Reading an antibody interface with a DUF3846 protein

A phenylalanine on a helix, flanked by two acidic residues and two leucines, marks the binding site on our target, a DUF3846 domain-containing protein from Oscillospiraceae.

Target sequence: MKILVIEPEKAPYEKEIGDDIHDMQAIVGGCIEPIYFEPKETAIAWCNDEFLLNGSQPNRIVGNVLVHGTFFVSGNYMNEYGEWDSCSLTDDQIKKYSEMFETPIIVLEQMQATEIEVENTPDEEMADGPADKPEPEIAM

Starting antibody Fv: VH: QVQLVQSGAEVKKPGASVKVSCKASGYTFTDHFMNWVRQAPGQGLEWMGEILPLVGYTYYDEKFQGRVTMTRDTSISTAYMELSRLRSDDTAVYYCARPGGRLNTGLAYWGQGTTVTVSS VL: DIQMTQSPSFLSASVGDRVTITCRASQSIYNYLAWYQQKPEKAPKRLIYKASTLDSGVPSRFSGSGSGTEFTLTISSLQPEDFATYYCQQYVLLPFTFGQGTKLEIK

Backbone model:
């Protein structure tokens, strides 16, 4: 099963794993918890179910969750029995989600601090304020 | 102990803007999304959007896109919701709410609500 | 957007009755469902999350069940203080959405 792994402070990377739960748990370093962030339900993010308790560092925004620690994305499909099942990501999904999760939260936090410093400095050009016209997600 | 304390009631005319505050205490303000939910008189709950205080990331329900602005001041652990170009059907109680401390929790903590009345 | 439909809109019952409120989602929300109780002039209070997990301090007469698209809130022995409006909410996909509410009247 081809997945996309997202570690704190690192770019996303592909990995081939088995479809055994132990292979999935090894990636996140504990019991897995799903995050359903894709409206088409064609992909799922898997994280450590205790990441807020285990001292993991902030990693990425996934849907409505600030995920800490390593997580990964797998494909998702409705099988012949009418049940959701995990599958490999397609090449298009790898590209899409690599772009979606390209930027670690620490980098976004640093960019916001830099933006505040620029806004507090007199300038003659219009500045983009993140609060003036918020978007559904931070694209980085 | 988690507490969310909101600003007081507002009376506005159509076309004005309102800015509601939500002061958080008892947790790390930057770690959790702050949600905004409203309720018109005698009506159900309506989710408006969310903000992550750590970086100011927002997501708005399409219904409010272009009229709502959610901000925060991390130095005073306070979230804000501003609704512009008010109309009479924006009369509601506005709540801030935060999810629980684990995944898959729904909205565990709620502010007391802020009544906004829009009338000519 | 995921539509949440509650039934009934109104429910009248006597103290001691078993009461069931249902919530239907327009697509699978797995177990990402919460139930809230709201009394007049008060903020909502979370009763249940993960479809069936009882919040701290909530009486054991409340229970939740279901997964996928069909969910129920049950009050096993209705008490006078259970007079309120009840809401379900999905929190699996943005935008989050609430059911229309069920007003429970005690008779």
């Amino acid at each position: 099963m081809k997945i996309l792994v997202i570690e704190p402070e690192k770019a996303p990377y592909e990995k081939e794993i088995g479809d055994d739960i132990h292979d999935m748990q090894a990636i996140v370093g504990g019991c897995i918890e799903p995050i359903y962030f894709e409206p088409k339900e064609t992909a799922i993010a898997w994280c450590n179910d205790e990441f807020l308790l285990n001292g993991s560092q902030p990693n990425r925004i996934v849907g409505n969750v600030l995920v800490h620690g390593t997580f990964f994305v797998s494909g998702n499909y409705m099988n012949e029995y009418g049940e959701w099942d995990s599958c490999s990501l397609t090449d298009d999904q790898i590209k899409k989600y690599s772009e979606m999760f390209e930027t670690p939260i620490i980098v976004l936090e640093q960019m916001q601090a830099t933006e505040i410093e620029v806004e507090n400095t007199p300038d003659e050009e219009m500045a983009d304020g993140p609060a003036d016209k918020p978007e559904p997600e931070i694209a980085m | 102990q988690v507490q969310l304390v909101q600003s007081g009631a507002e009376v506005k005319k159509p076309g004005a803007s309102v800015k509601v505050s939500c002061k958080a205490s008892g947790y790390t303000f930057t770690d959790h999304f702050m949600n905004w939910v409203r309720q018109a008189p005698g009506q159900g709950l309506e989710w408006m959007g969310e903000i992550l205080p750590l970086v100011g990331y927002t997501y708005y329900d399409e219904k409010f896109q272009g009229r709502v602005t959610m901000t925060r001041d991390t130095s005073i652990s306070t979230a804000y919701m501003e609704l512009s170009r008010l109309r009479s059907d924006d009369t509601a109680v506005y709540y801030c709410a935060r999810p629980g401390g684990r995944l898959n929790t729904g909205l565990a903590y709620w502010g007391q609500g802020t009544t906004v009345t829009v009338s000519s | 957007d995921i539509q949440m439909t509650q039934s009934p809109s109104f429910l009248s019952a006597s103290v001691g009755d078993r009461v069931t409120i249902t919530c239907r989602a327009s697509q699978s929300i797995y177990n990402y469902l919460a139930w809230y109780q709201q009394k007049p002039e008060k903020a909502p209070k979370r009763l249940i999350y993960k479809a069936s997990t009882l919040d701290s301090g909530v009486p054991s007469r409340f229970s939740g069940s279901g997964s996928g698209t069909e969910f129920t809130l049950t009050i096993s022995s209705l008490q006078p203080e259970d007079f309120a409006t009840y809401y379900c909410q999905q929190y699996v996909l943005l935008p989050f959405t609430f059911g229309q509410g069920t007003k429970l009247e005690i008779k």

Every structure and binding outcome here is a prediction, with no experiment behind it. Antibody residues carry HC or LC for the heavy or light chain, and all others are the target's. Numbering is sequential along each chain.

At the start, CDR-H3 rests against that phenylalanine, Phe51, while CDR-H2 covers Ile61, Leu66 and Ile105, and the LC gathers around Tyr36. Each round alters the running best, initially this design.

1. Judge the variant with HC V55W and LC Y32W: does predicted binding drop? Yes, steeply. In the starting design, HC Val55 in CDR-H2 nestles against Ile105, Leu108 and Glu109, while LC Tyr32 in CDR-L1 meets Tyr36 and hydrogen-bonds to the Pro34 backbone. The variant cannot be placed reliably, so crowding by either tryptophan is only a guess. Neither is kept.

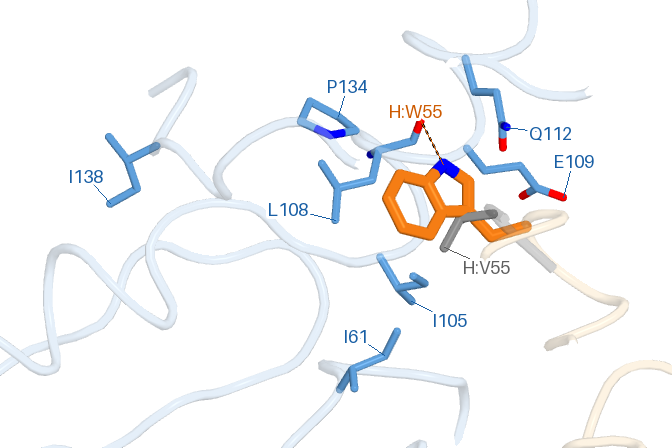
HC V55W is shown near Ile105, Leu108 and Glu109, with the old side chain gray, the new one orange and target residues blue. These views use one predicted model apiece and draw its polar contacts as dashes; the description keeps to bonds found in a majority of the models.

2. Is modelled binding better after HC L52T and HC L103Q, or not? It is far worse, and the start stays. HC Leu52 in CDR-H2 lies against Ile61 and Leu66, and HC Leu103 in CDR-H3 against Glu33, Phe51 and Val65. Polar replacements plausibly suit these largely greasy surfaces poorly, though no dependable structure emerges to confirm it.

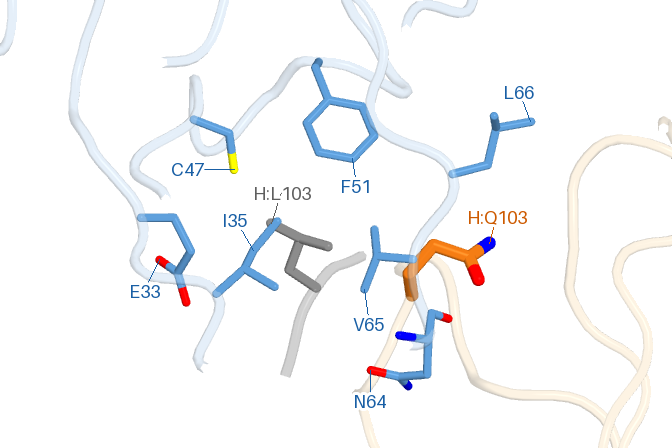
HC L103Q is overlaid on the earlier design's pose, beside Glu33, Phe51 and Val65.

3. Can you tell whether HC G101L with LC Y32M improves or worsens binding? The prediction improves, making this the running best. In CDR-H3, glycine only grazes target Leu52, whereas HC Leu101 covers both it and Leu53, probably burying more nonpolar surface. LC Met32 gives up the backbone hydrogen bond but stays against Tyr36. Elsewhere, HC Asp31 reaches His68, HC His32 meets target Leu52, and HC Asn104 hydrogen-bonds to Glu33. The credit cannot be divided between the substitutions.

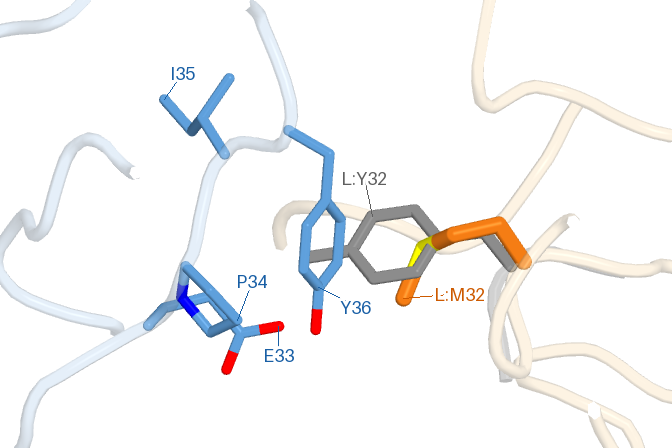
LC Y32M is shown beside Pro34 and Tyr36.

4. What is your verdict on LC S28K with LC Y30M: a help, a hindrance, or neither? Neither, by the prediction, so both are left behind. In CDR-L1, lysine remains as peripheral as serine. LC Met30 loses the tyrosine's hydrogen bond to Glu41 yet still lies against Tyr36, Glu41 and Trp84, suggesting that this bond is dispensable.

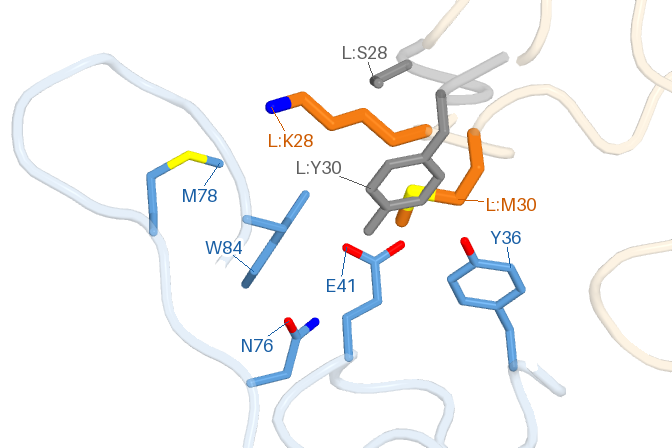
LC Y30M and LC S28K appear with Tyr36, Glu41, Met78 and Trp84.

5. Does the variant with HC F33L and LC K50Y retain, exceed or fall short of the running best's computed binding? It falls far short and is dropped. HC Leu33 in CDR-H1 keeps the phenylalanine's partners, Asn64 and Val65, but uncharged LC Tyr50 in CDR-L2 cannot replace the lysine's salt bridge to Glu33. The antibody shifts, losing other CDR-H1 contacts and the bridge from HC Arg102 to target Glu50. Lost charge pairing is a likely contributor, though the missing ring may matter too.

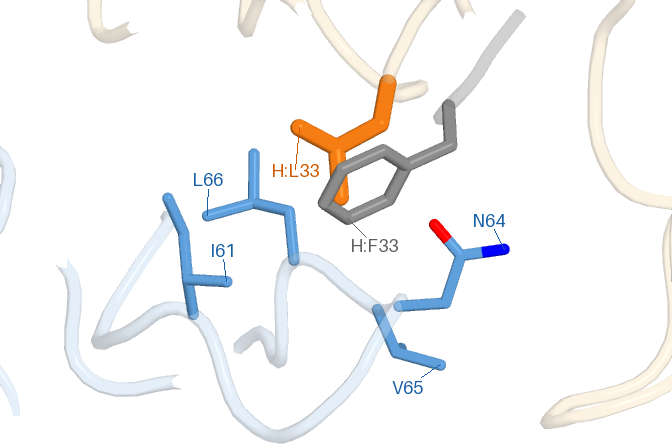
HC F33L is shown with Asn64, Val65 and Leu66.

6. Do HC D31E and HC R102Y strengthen or weaken the modelled complex? They do neither, and the running best stands. The longer CDR-H1 acid trades target Leu52 and His68 for Leu66, while the CDR-H3 tyrosine exchanges a salt bridge with target Glu50 for contact with Leu53. The antibody moves, and HC Val55 loses its backbone hydrogen bond to Gln112. New packing may offset the polar losses.

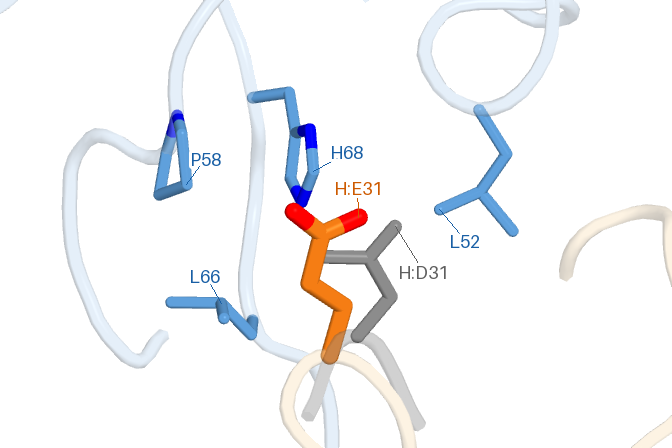
HC D31E appears among target Leu52, Leu66 and His68.

7. Consider HC L103V with LC Y30H: does expected binding drop? No, it climbs, and both carry forward. The shorter, branched HC Val103 keeps Glu33 and Phe51, leaves Ile35 and Val65, and picks up Cys47. LC His30 releases Trp84 but preserves the Tyr36 contact and the Glu41 hydrogen bond. Compact side chains may fit more comfortably, although the contacts alone do not explain the gain.

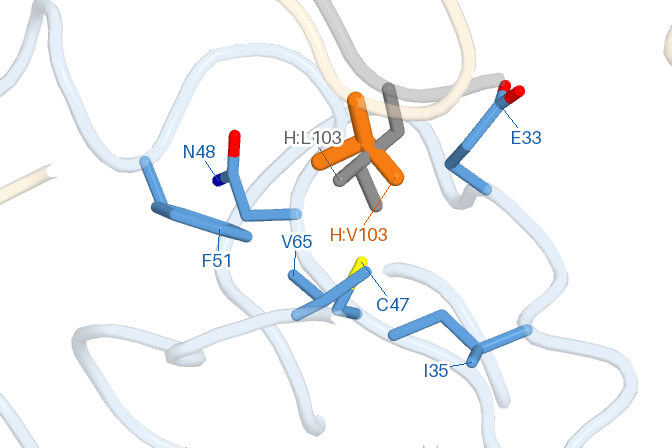
HC L103V is shown with Glu33, Cys47, Phe51 and Val65.

8. Is predicted binding better after HC H32L and HC Y57K, or not? Better, yes, and this becomes the running best. HC Leu32 in CDR-H1 settles against target Leu52, a natural hydrophobic partner that histidine now only skims. HC Lys57 in CDR-H2 maintains contact with Ile61, presumably through its hydrocarbon stem. HC Glu50 gains a hydrogen bond to Asn64, and HC Tyr59 one to the Gly63 backbone, while HC Asp31 leaves His68 and LC Phe96 leaves Asn64. Some of the benefit may therefore be indirect.

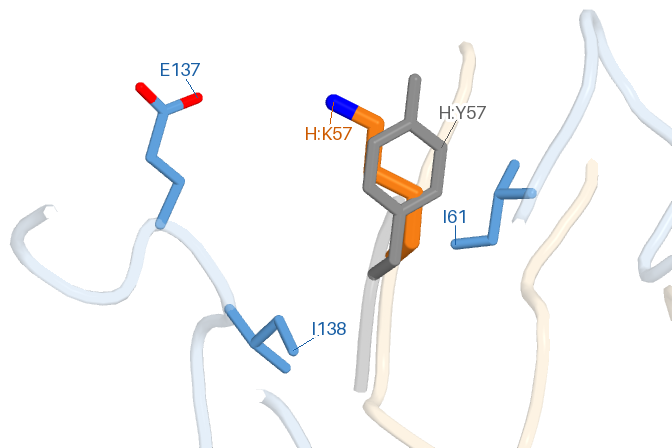
HC Y57K appears beside Ile61, Glu137 and Ile138.

9. Would you say HC R102T with HC V103A improves or worsens binding? It worsens the prediction, so neither stays. HC Arg102 forms salt bridges with target Asp49 and Glu50 and leans on Leu53, whereas threonine is neutral and scarcely reaches. Alanine likewise only brushes the valine's partners Glu33, Cys47 and Phe51. Together, the shorter side chains seem to loosen the hold of CDR-H3.

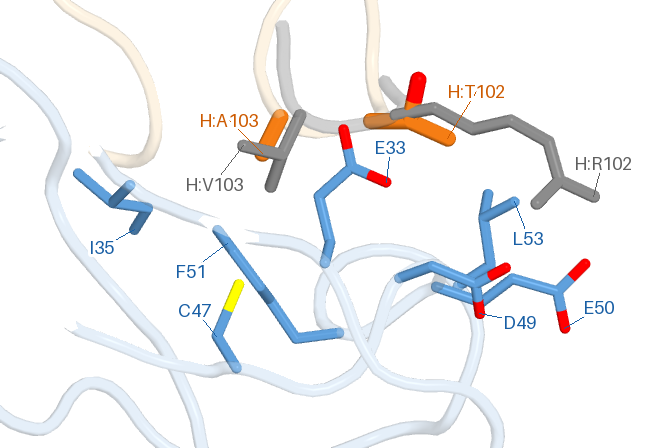
HC V103A and HC R102T are shown with target Cys47, Asp49, Glu50 and Phe51.

10. Are HC L101Q and HC N104P a help, a hindrance, or neither? A predicted hindrance, and both are discarded. Glutamine still meets target Leu52 and Leu53, but brings a polar amide to a greasy patch. Proline, further along CDR-H3, cannot donate the asparagine's hydrogen bonds to Glu33 and the Pro34 backbone. CDR-H2 also loses contacts with Asn64. Either substitution could account for the decline.

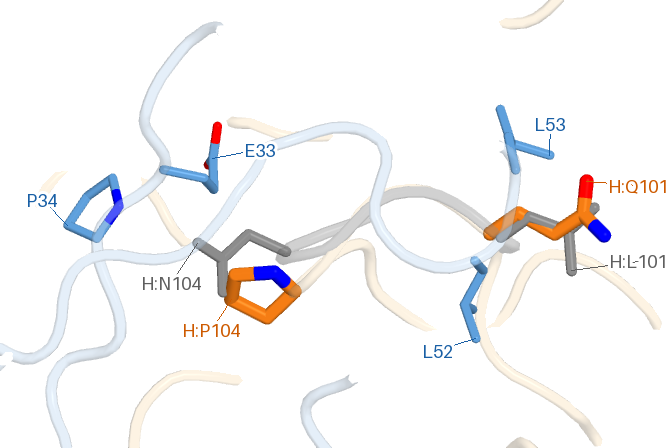
HC L101Q and HC N104P appear with target Glu33, Pro34, Leu52 and Leu53.

11. With HC L32Y and HC G56N, does computed binding match, exceed or fall short of the running best? It falls short, leaving that design in place. Tyrosine touches target Leu52 as leucine does, and asparagine adds only a glancing approach to Gln112. HC Glu50 and HC Tyr59 lose their hold on Asn64. Replacing a flexible glycine might strain CDR-H2, but the local contacts leave the cause open.

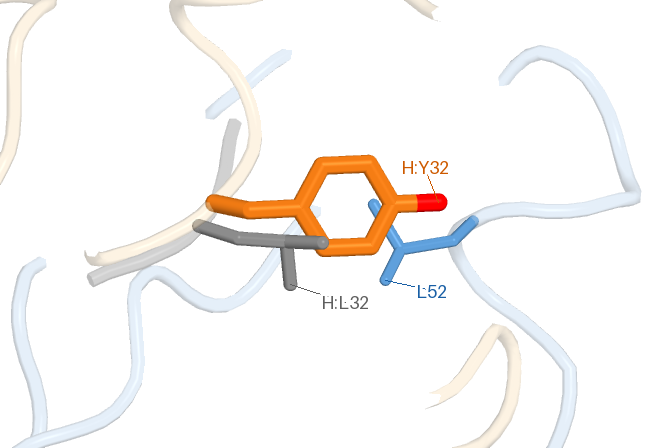
HC L32Y is shown beside target Leu52.

12. Do HC N104W and LC M32D strengthen or weaken the complex? They are expected to weaken it and are set aside. Tryptophan retains a hydrogen bond to Glu33 and spreads over Cys47, Asp49 and Phe51, but loses the bond to Pro34. Aspartate nearly abandons Tyr36 and brings negative charge toward an acidic site, which may outweigh any benefit from the tryptophan's wider reach.

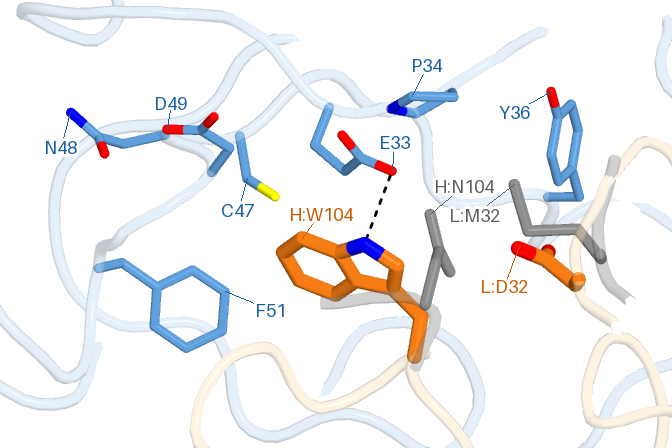
HC N104W and LC M32D appear with Glu33, Pro34, Tyr36 and Phe51.

13. Judge HC V55W with LC L93W: does modelled binding drop? No, it holds steady, and the running best is unchanged. HC Trp55 contacts Ile61, Ile105, Leu108 and Gln112, without the valine's backbone hydrogen bond. LC Trp93 in CDR-L3 extends from Pro39 to Tyr36, Glu38 and Glu41, while HC Leu101 slips off target Leu52. Since HC Trp55 is tolerated here, the first round's loss may reflect LC Y32W or that pairing, although the surrounding design differs.

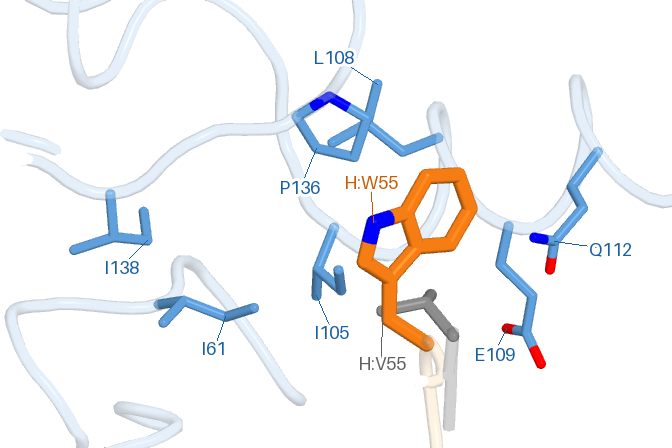
HC V55W is shown with Ile61, Ile105, Leu108 and Gln112.

14. Is binding better after HC Y59R and HC V103D, or not? It is predicted to be worse, and neither is adopted. In CDR-H2, arginine keeps the bond to the Gly63 backbone but loses the ring's contact with Asn64. HC Asp103 finds no stable partner, and the antibody shifts. A carboxylate is probably unwelcome between acidic Glu33 and nonpolar Phe51.

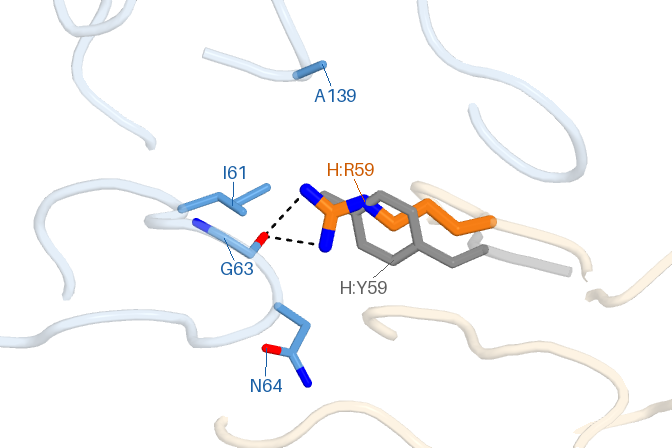
HC Y59R appears beside Ile61, Gly63 and Asn64.

The best design overall comes from round 8 and carries HC H32L, Y57K, G101L and L103V with LC Y30H and Y32M. Its predicted binding is far better than the start's, and its interface is modelled with confidence.

Final sequence: VH: QVQLVQSGAEVKKPGASVKVSCKASGYTFTDLFMNWVRQAPGQGLEWMGEILPLVGKTYYDEKFQGRVTMTRDTSISTAYMELSRLRSDDTAVYYCARPGLRVNTGLAYWGQGTTVTVSS VL: DIQMTQSPSFLSASVGDRVTITCRASQSIHNMLAWYQQKPEKAPKRLIYKASTLDSGVPSRFSGSGSGTEFTLTISSLQPEDFATYYCQQYVLLPFTFGQGTKLEIK

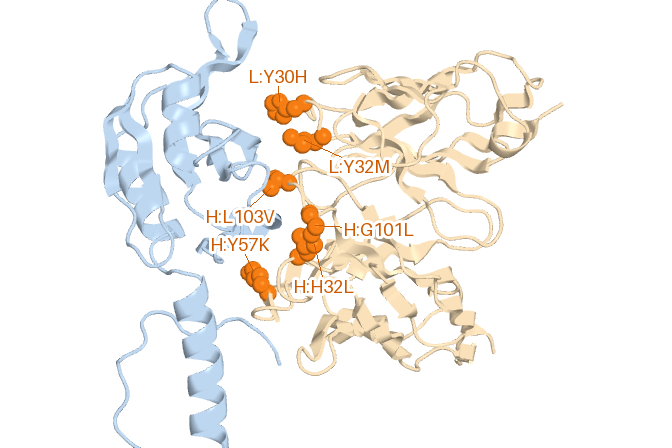
The whole final complex shows the target in pale blue and the antibody in pale orange, with side chains that differ from the start as orange spheres.

What does this target want? Because substitutions come in pairs, each preference is an inference. The predictions favor nonpolar cover for its hydrophobic patches: HC Leu32 and HC Leu101 on target Leu52, HC Val103 against Cys47 and Phe51, HC Phe33 by Val65, and HC Leu52 on Ile61 and Leu66. Around Tyr36, they favor LC Met32 and LC His30.

The acidic residues appear best served by positive charges and hydrogen-bond donors, with LC Lys50 and HC Asn104 facing Glu33, and HC Arg102 facing target Asp49 and Glu50, though tyrosine is tolerated there in one pairing. Contacts from HC Glu50 and HC Tyr59 to the Gly63–Asn64 loop also look worth preserving. The predictions discourage polar or tiny side chains at HC position 103, an acid at LC position 32, and losing the partners of Glu33. Extra bulk, even where it fits, brings no expected gain.